# Mutations in a minibinder designed against MoaE

The target was the molybdenum cofactor biosynthesis protein MoaE from *Bdellovibrio*.

Target sequence: MGFIHCEITHEVLSPAKSWDLLQNNTQGAIIWFLGNVRDHNEGQKVTAITYEGISVLGENTLKKICEECHDKWGPDLDFVVVHRVGTLLVGETSIIIGVASPHRVAAYESSRYIIEQIKLRLPIWKKEHYASGKEAWLRGNSLNG

Starting binder sequence: HMTREEKIAFLIVIAQKVKSALWALKDGDAKLKEGAKEFIAKPSFKEDAKLAAELDPSFKEAMALLEKYAAQ

In silico complex, binder last:
């Protein structure tokens, strides 16, 4: 069975740490997704995003999503999924998803599945902070919008 | 002041938070129950729950249910 690391943290995310966790000489393909805070949404200038969630439930949900990928595309997939919570400034990384696989098709399919399932299931929500001083919760879970 | 769309989005997010916390309190193991108790005790959640109940009184019943399961 492949490696699964799922984490919800207040700490600044480290692509280098995630890379080190996913090193495995038996894997031929690695796919990475990084979600960063953008400086705009629907014509409004964004200054920060606050991510709030139920961390224990979120880690369990991410682990189940990765286990579903093992069922669908094989047991040899390695996963790192790390989501930051708290208030993030523009340019900061909110999520890192890494998938390592013996074959590239399984890596692409698993990466896409994880992203789509997070949008539906991950109990993390985001509140945008605008340059105007207004704040608004966005509909849906993390990675939506 | 919130627009209609902002109110709708806010209420949807609070409902999702309530649903997730209720599930964790009702069906979760001890660690998950503790995590949910910590989440609903946060001042940020309590302020949002108060606003949600002002906008839609049905949230008063939802909050009472959360408190009931948190006490178990």
């Amino acid at each position: 069975m492949g490696f699964i690391h799922c984490e919800i943290t207040h700490e600044v995310l480290s692509p280098a740490k995630s890379w080190d966790l996913l090193q495995n000489n038996t894997q031929g393909a690695i796919i990475w997704f990084l979600g960063n805070v953008r400086d705009h949404n629907e014509g409004q200038k964004v200054t920060a995003i606050t991510y709030e969630g139920i961390s224990v439930l979120g880690e369990n949900t991410l682990k189940k999503i990765c286990e579903e990928c093992h069922d669908k595309w094989g047991p040899d997939l390695d996963f790192v999924v790390v989501h930051r919570v708290g208030t993030l400034l523009v340019g900061e990384t909110s999520i890192i998803i890494g998938v390592a696989s013996p074959h590239r098709v399984a890596a692409y399919e698993s990466s896409r599945y994880i992203i789509e399932q997070i949008k539906l299931r991950l109990p993390i929500w985001k509140k945008e902070h605008y340059a105007s001083g207004k704040e608004a919760w966005l509909r849906g879970n993390s990675l939506n919008g | 002041h919130m627009t209609r769309e902002e109110k709708i989005a806010f209420l949807i997010v609070i409902a999702q938070k309530v649903k997730s916390a209720l599930w964790a309190l009702k069906d979760g193991d001890a660690k998950l129950k503790e995590g949910a108790k910590e989440f609903i005790a946060k001042p940020s959640f309590k302020e949002d729950a108060k606003l949600a109940a002002e906008l839609d009184p049905s949230f008063k019943e939802a909050m009472a249910l959360l408190e009931k399961y948190a006490a178990q």

All structures and binding outcomes were computational predictions, not measurements.

## Leu32→Phe and Phe39→Trp

This variant was predicted to bind far more weakly than its parent, the starting design. On binder helix 2, Leu32 had rested against target Val56 and Leu57, and Phe39 against target Gly53 and Ile54. With both enlarged, the binder could not be placed reliably, perhaps through crowding.

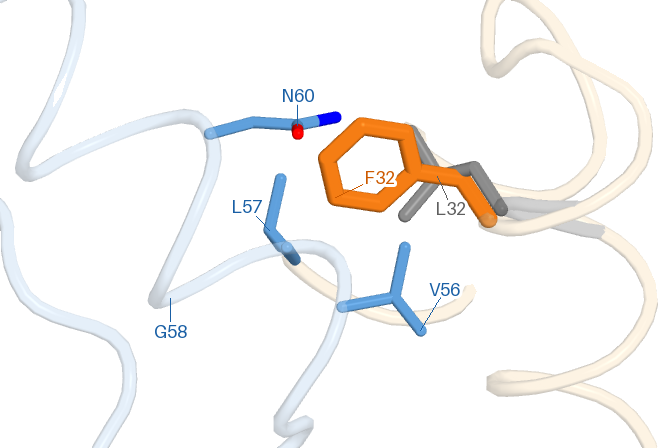
Leu32→Phe, overlaid on the parent's pose near target Val56, Leu57 and Asn60, with the old side chain gray, the new orange and target residues blue. Dashes in these pictures mark polar contacts in a single prediction; the text counts only contacts that most of the models share.

## Ser20→Phe and Gly35→Trp

These mutations also gave much weaker predicted binding. Binder Ser20, on helix 1, had grazed target Ile54, Leu57, Pro123 and Trp125, while Gly35, on helix 2, lay beside target Ile54. No dependable complex emerged, suggesting too little room for one or both rings.

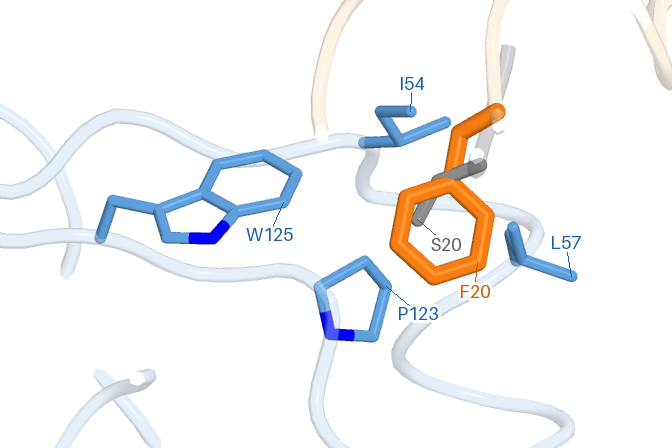
Ser20→Phe with target Ile54, Leu57, Pro123 and Trp125.

## Ile8→Thr and Leu32→Tyr

The variant was expected to bind more weakly than the parent. Binder Tyr32 kept target Val56 but traded Leu57 for packing and a hydrogen bond with Asn60, possibly a poor exchange for nonpolar contact. Binder position 8, on helix 1, only skimmed target Arg139 with either residue.

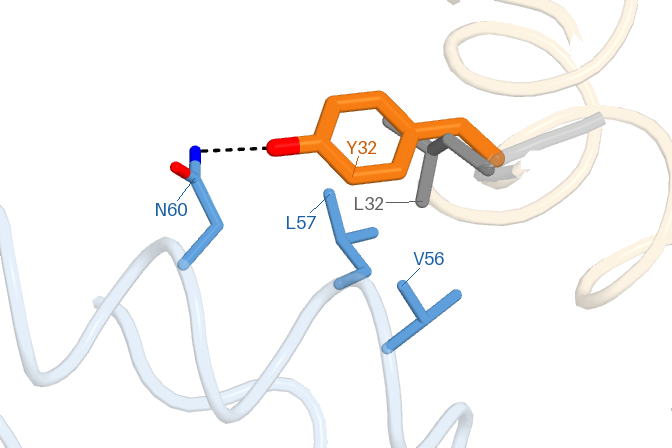
Leu32→Tyr with target Val56, Leu57 and Asn60.

## Arg4→Glu and Ser20→Thr

This variant was predicted to bind far more tightly and became the parent. Binder Thr20 settled against target Trp125, which serine had only brushed, plausibly because the added methyl group filled a small gap. Binder position 4, on helix 1, had no persistent target contact either way, though its charge reversal may have contributed indirectly.

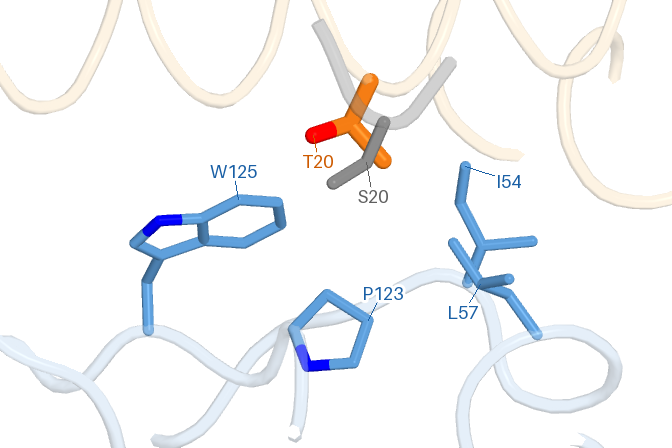
Ser20→Thr with target Ile54, Leu57, Pro123 and Trp125.

## Phe10→Leu and Ser44→Arg

Predicted binding was weaker than for the new parent. Arg44, on binder helix 3, formed a salt bridge with target Glu52, but Leu10, on helix 1, scarcely reached target Trp137, where phenylalanine had packed. The lost aromatic contact may have outweighed the new charge pair.

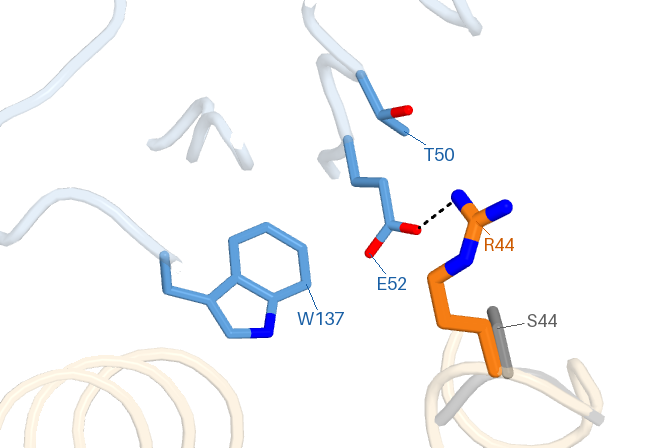
Ser44→Arg with target Thr50, Glu52 and Trp137.

## Glu6→Asp and Ala9→Arg

With these helix 1 mutations, the binder was modelled to bind more weakly. Its Asp6 preserved the salt bridge to target Lys134, and its Arg9, like alanine, only grazed target Trp137 and Arg139. The contacts did not explain the decline.

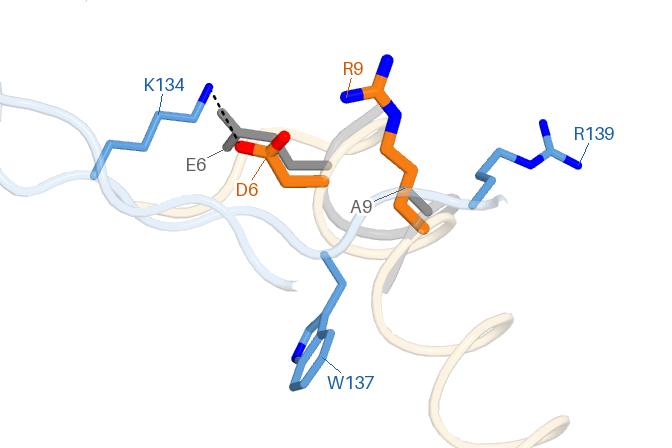
Ala9→Arg and Glu6→Asp with target Lys134, Trp137 and Arg139.

## Ile8→Asp and Phe39→Thr

Far weaker binding was predicted for this pair. Binder Thr39 retained target Ile54 but lost Gly53, suggesting that a small polar group could not cover the backbone there as a ring had. Binder Asp8 stayed marginal to target Arg139 and formed no salt bridge.

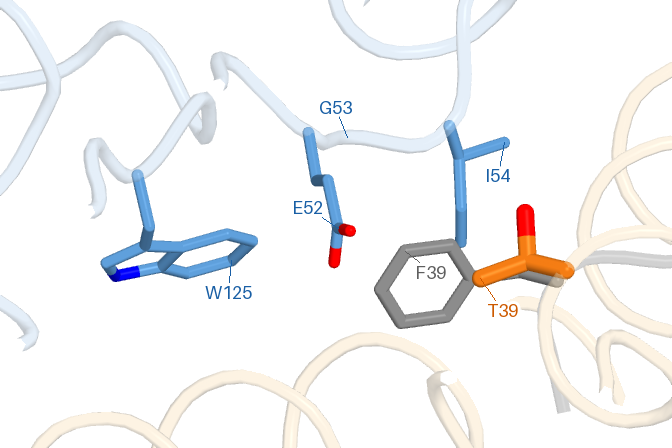
Phe39→Thr with target Glu52, Gly53, Ile54 and Trp125.

## Gln16→Tyr and Phe39→Trp

This variant was computed to bind more weakly. Tyr16, on binder helix 1, gave up glutamine's hydrogen bond and packing with target Trp125, although binder Trp39 now reached that ring. Elsewhere, binder Trp23 left target Leu57, and binder Asp48 approached the like-charged target Glu52. These costs may have exceeded the gain.

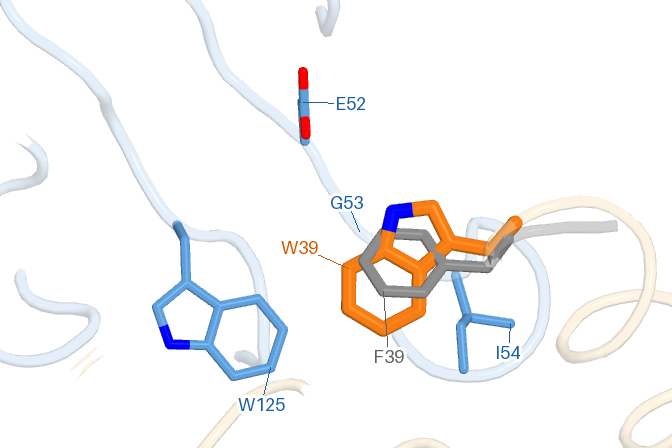
Phe39→Trp with target Glu52, Gly53, Ile54 and Trp125.

## Thr20→Ser and Glu47→Lys

The prediction was for weaker binding. Restoring serine at binder position 20 loosened the contact with target Trp125, and binder Asp48 again neared target Glu52. Position 47, on binder helix 3, stayed out of the interface. Because binder Glu4 was retained, the result supported a role for threonine's methyl group, without isolating it.

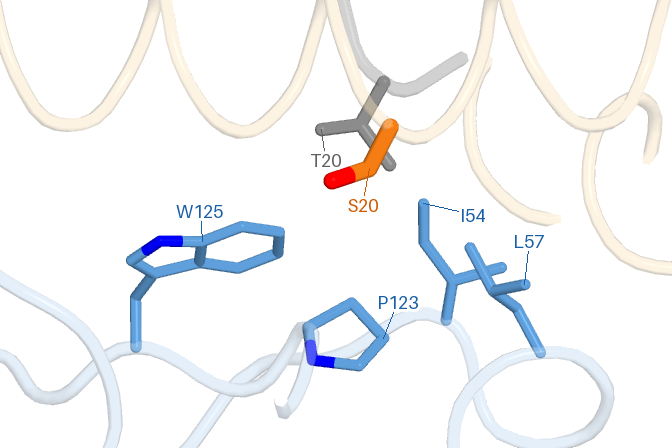
Thr20→Ser with target Ile54, Leu57, Pro123 and Trp125.

## Lys17→Leu and Leu32→Ile

Together these were predicted to weaken binding greatly. Leu17, on binder helix 1, kept target Trp125 but lost lysine's salt bridge to Glu52 and contact with Trp137. Binder Thr20 also slipped off target Trp125, while binder Lys42 took up target Glu52. Since binder Ile32 kept leucine's partners, losing the lysine seemed the likelier cause.

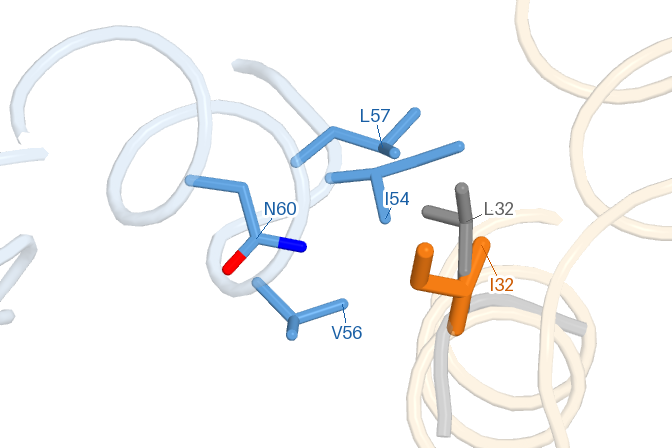
Leu32→Ile with target Ile54, Val56, Leu57 and Asn60.

## Ala9→Gln and Val13→Leu

The variant was expected to bind much more weakly. Binder Leu13 still met target Trp125 and Trp137, and binder Gln9 remained peripheral. However, binder Ile12, Gln16 and Trp23 lost their packing against target Arg139, Trp125 and Leu57, respectively, as though the longer leucine had propped helix 1 away.

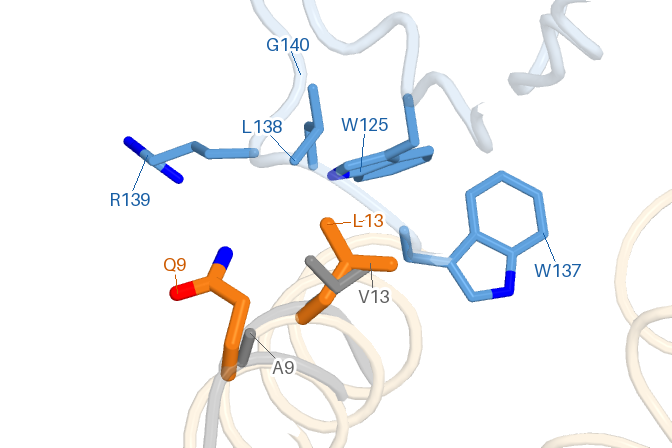
Val13→Leu and Ala9→Gln with target Trp125, Trp137 and Arg139.

## Ala9→Asn and Leu11→Gln

Tighter binding was predicted, and both mutations joined Glu4 and Thr20 in the parent. Binder Asn9 lay against target Arg139, which alanine had hardly reached, whereas position 11, on the same helix, had no lasting target contact before or after. The added packing was a plausible explanation, although neither mutation was tested alone.

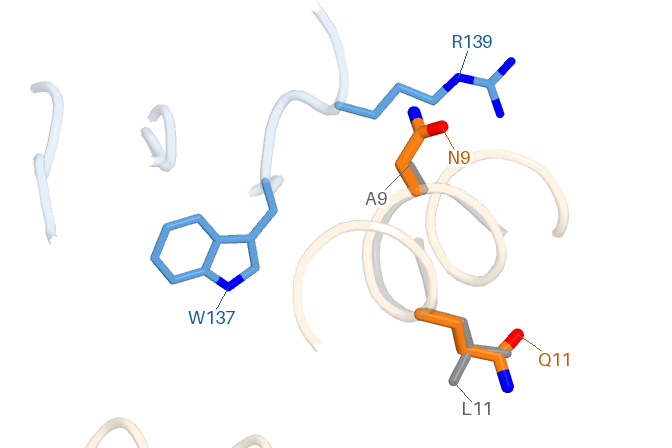
Ala9→Asn and Leu11→Gln with target Trp137 and Arg139.

## Phe10→Met and Asp48→Arg

Relative to the updated parent, this variant was predicted to bind far more weakly. The binder docked differently, and its Met10 lost target Trp137. On binder helix 3, Arg48 replaced aspartate's hydrogen bond to target Trp137 with one to the Leu138 backbone and lay against target Trp125 and Trp137, apparently without making up for the losses.

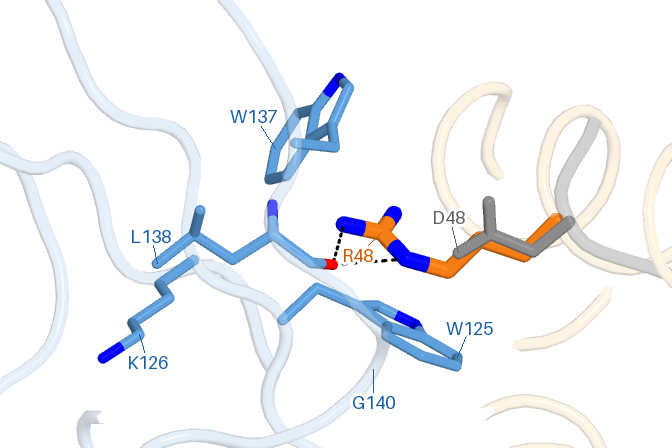
Asp48→Arg with target Trp125, Trp137 and Leu138, the parent overlaid on the new pose.

## Leu32→Ser and Lys42→Glu

Modelled binding became weaker. Binder Ser32 only skimmed target Val56 and Leu57, and Glu42, in a binder loop, lost a faint contact with target His10. Binder Ala24 replaced Trp23 against target Leu57, binder Phe39 left target Trp125, and binder Asn9 switched from packing to hydrogen bonding with target Arg139. Reduced nonpolar coverage probably contributed.

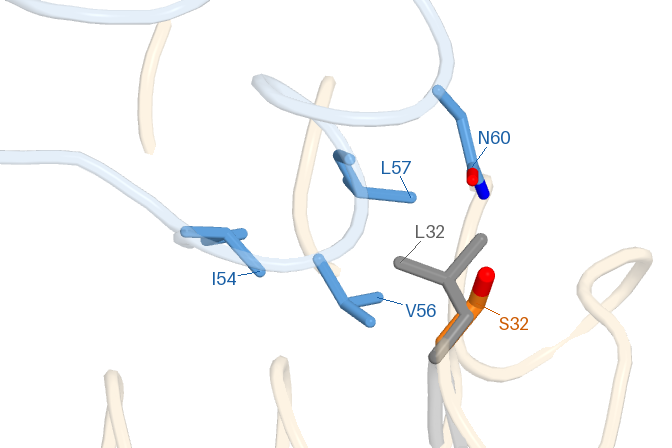
Leu32→Ser with target Ile54, Val56, Leu57 and Asn60.

## Asn9→Trp and Asp48→Leu

This pair was computed to bind far more weakly. In an altered binding orientation, binder Trp9 met target Leu143 instead of Arg139, and binder Leu48 rested on target Trp125 instead of hydrogen bonding to Trp137. The new hydrophobic contacts seemed poor substitutes for those of the smaller polar residues.

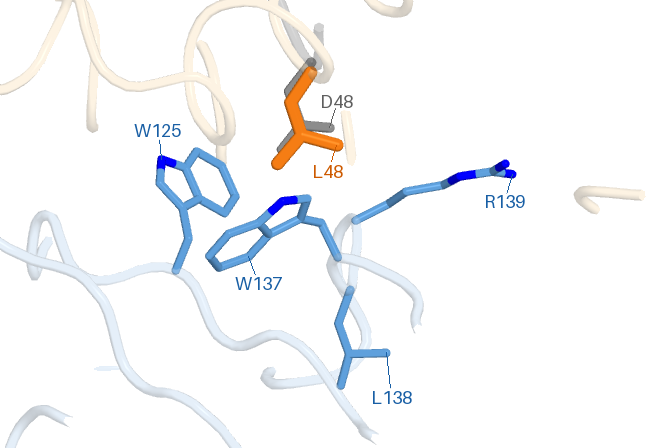
Asp48→Leu with target Trp125, Trp137 and Arg139, the parent overlaid on the new pose.

## Val13→Glu and Gly35→Ala

Much weaker binding was predicted here, and the binder's position became uncertain. Its Val13 had nestled against target Trp125 and Trp137, where burying a carboxylate would probably be costly. Alanine at binder position 35 might also have crowded target Ile54.

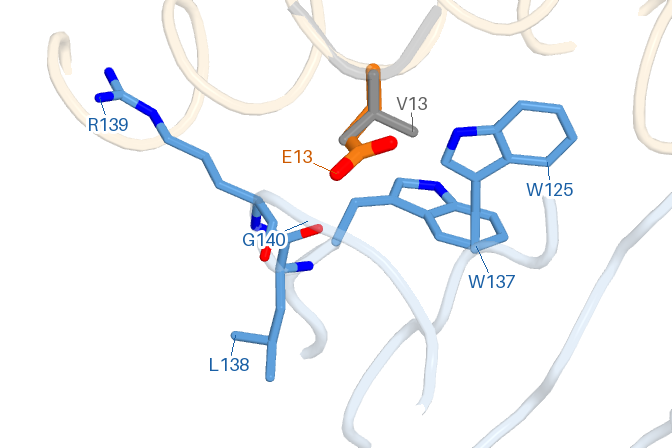
Val13→Glu with target Trp125, Trp137 and Arg139.

## Lys19→Pro and Leu32→Lys

This variant, too, was expected to bind far more weakly, and it yielded no reliable complex. Binder Lys19 had only brushed target Asn144, but proline could have disrupted helix 1. Binder Lys32 introduced a charge where leucine had covered the nonpolar target Val56 and Leu57.

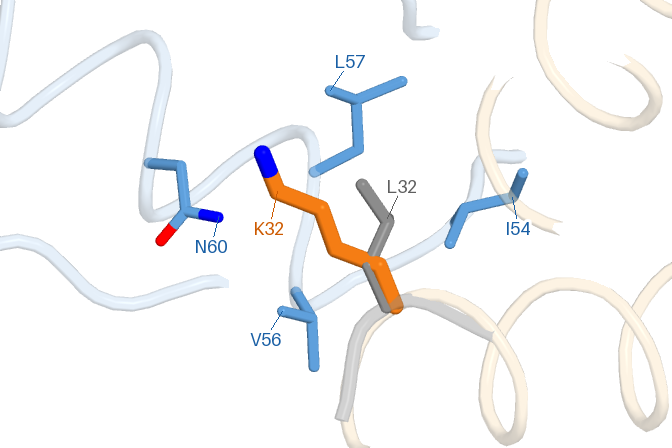
Leu32→Lys, overlaid on the parent's pose near target Val56, Leu57 and Asn60.

## Ile8→Tyr and Gly35→Lys

Predicted binding was far weaker than the parent's. Binder Tyr8 stayed at the fringe of target Arg139. Binder Lys35 reached target Val56, whereas glycine had grazed Ile54, and binder Phe39 lost target Trp125. A side chain at position 35 may have kept helix 2 from seating closely.

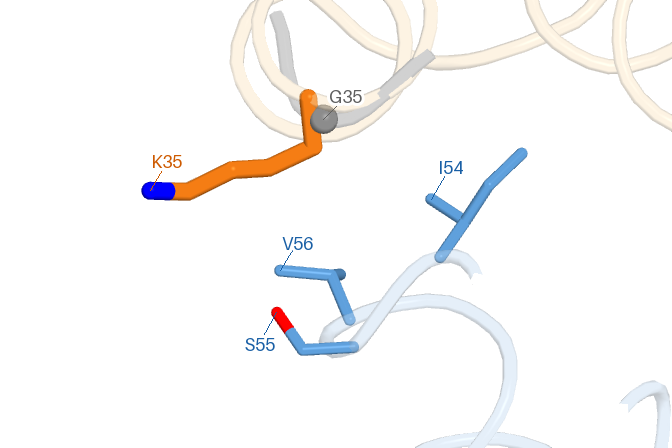
Gly35→Lys with target Ile54, Ser55 and Val56.

## Arg4→Glu, Ala9→Asn, Leu11→Gln and Ser20→Thr

The best design carried these four mutations. Its interface was modelled with confidence, and it was predicted to bind far more tightly than the starting binder.

Final binder sequence: HMTEEEKINFQIVIAQKVKTALWALKDGDAKLKEGAKEFIAKPSFKEDAKLAAELDPSFKEAMALLEKYAAQ

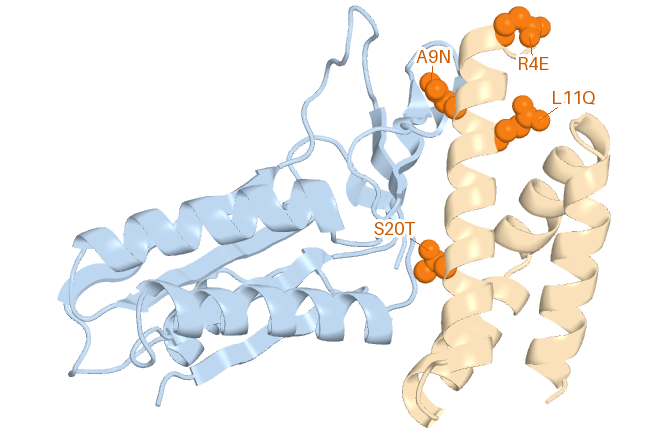
The final complex, with the target pale blue, the binder pale orange and the mutated side chains as orange spheres.

The predictions favored close packing over target Trp125 and Trp137, supplied by binder helix 1: an aromatic Phe10, a compact Val13 and Thr20, a hydrogen-bonding Gln16, and Lys17, which also paired with target Glu52. Binder helix 2 covered target Gly53 and Ile54 with Phe39, and target Val56 and Leu57 with the aliphatic Leu32, assisted at Leu57 by binder Trp23. Around this core, binder Glu6 paired with target Lys134, binder Asn9 and Ile12 lay against target Arg139, and binder Ser44 and Asp48 hydrogen bonded to target Glu52 and Trp137, respectively.

Because mutations came in pairs, individual preferences remained inferences. The predictions argued against added bulk or charge at binder position 13, a ring at 20, larger residues in place of Gly35, proline within helix 1, and replacement of Phe10, Gln16, Lys17, Leu32, Phe39 or Asp48. They favored small additions that turned glancing contacts into packing while leaving the core intact.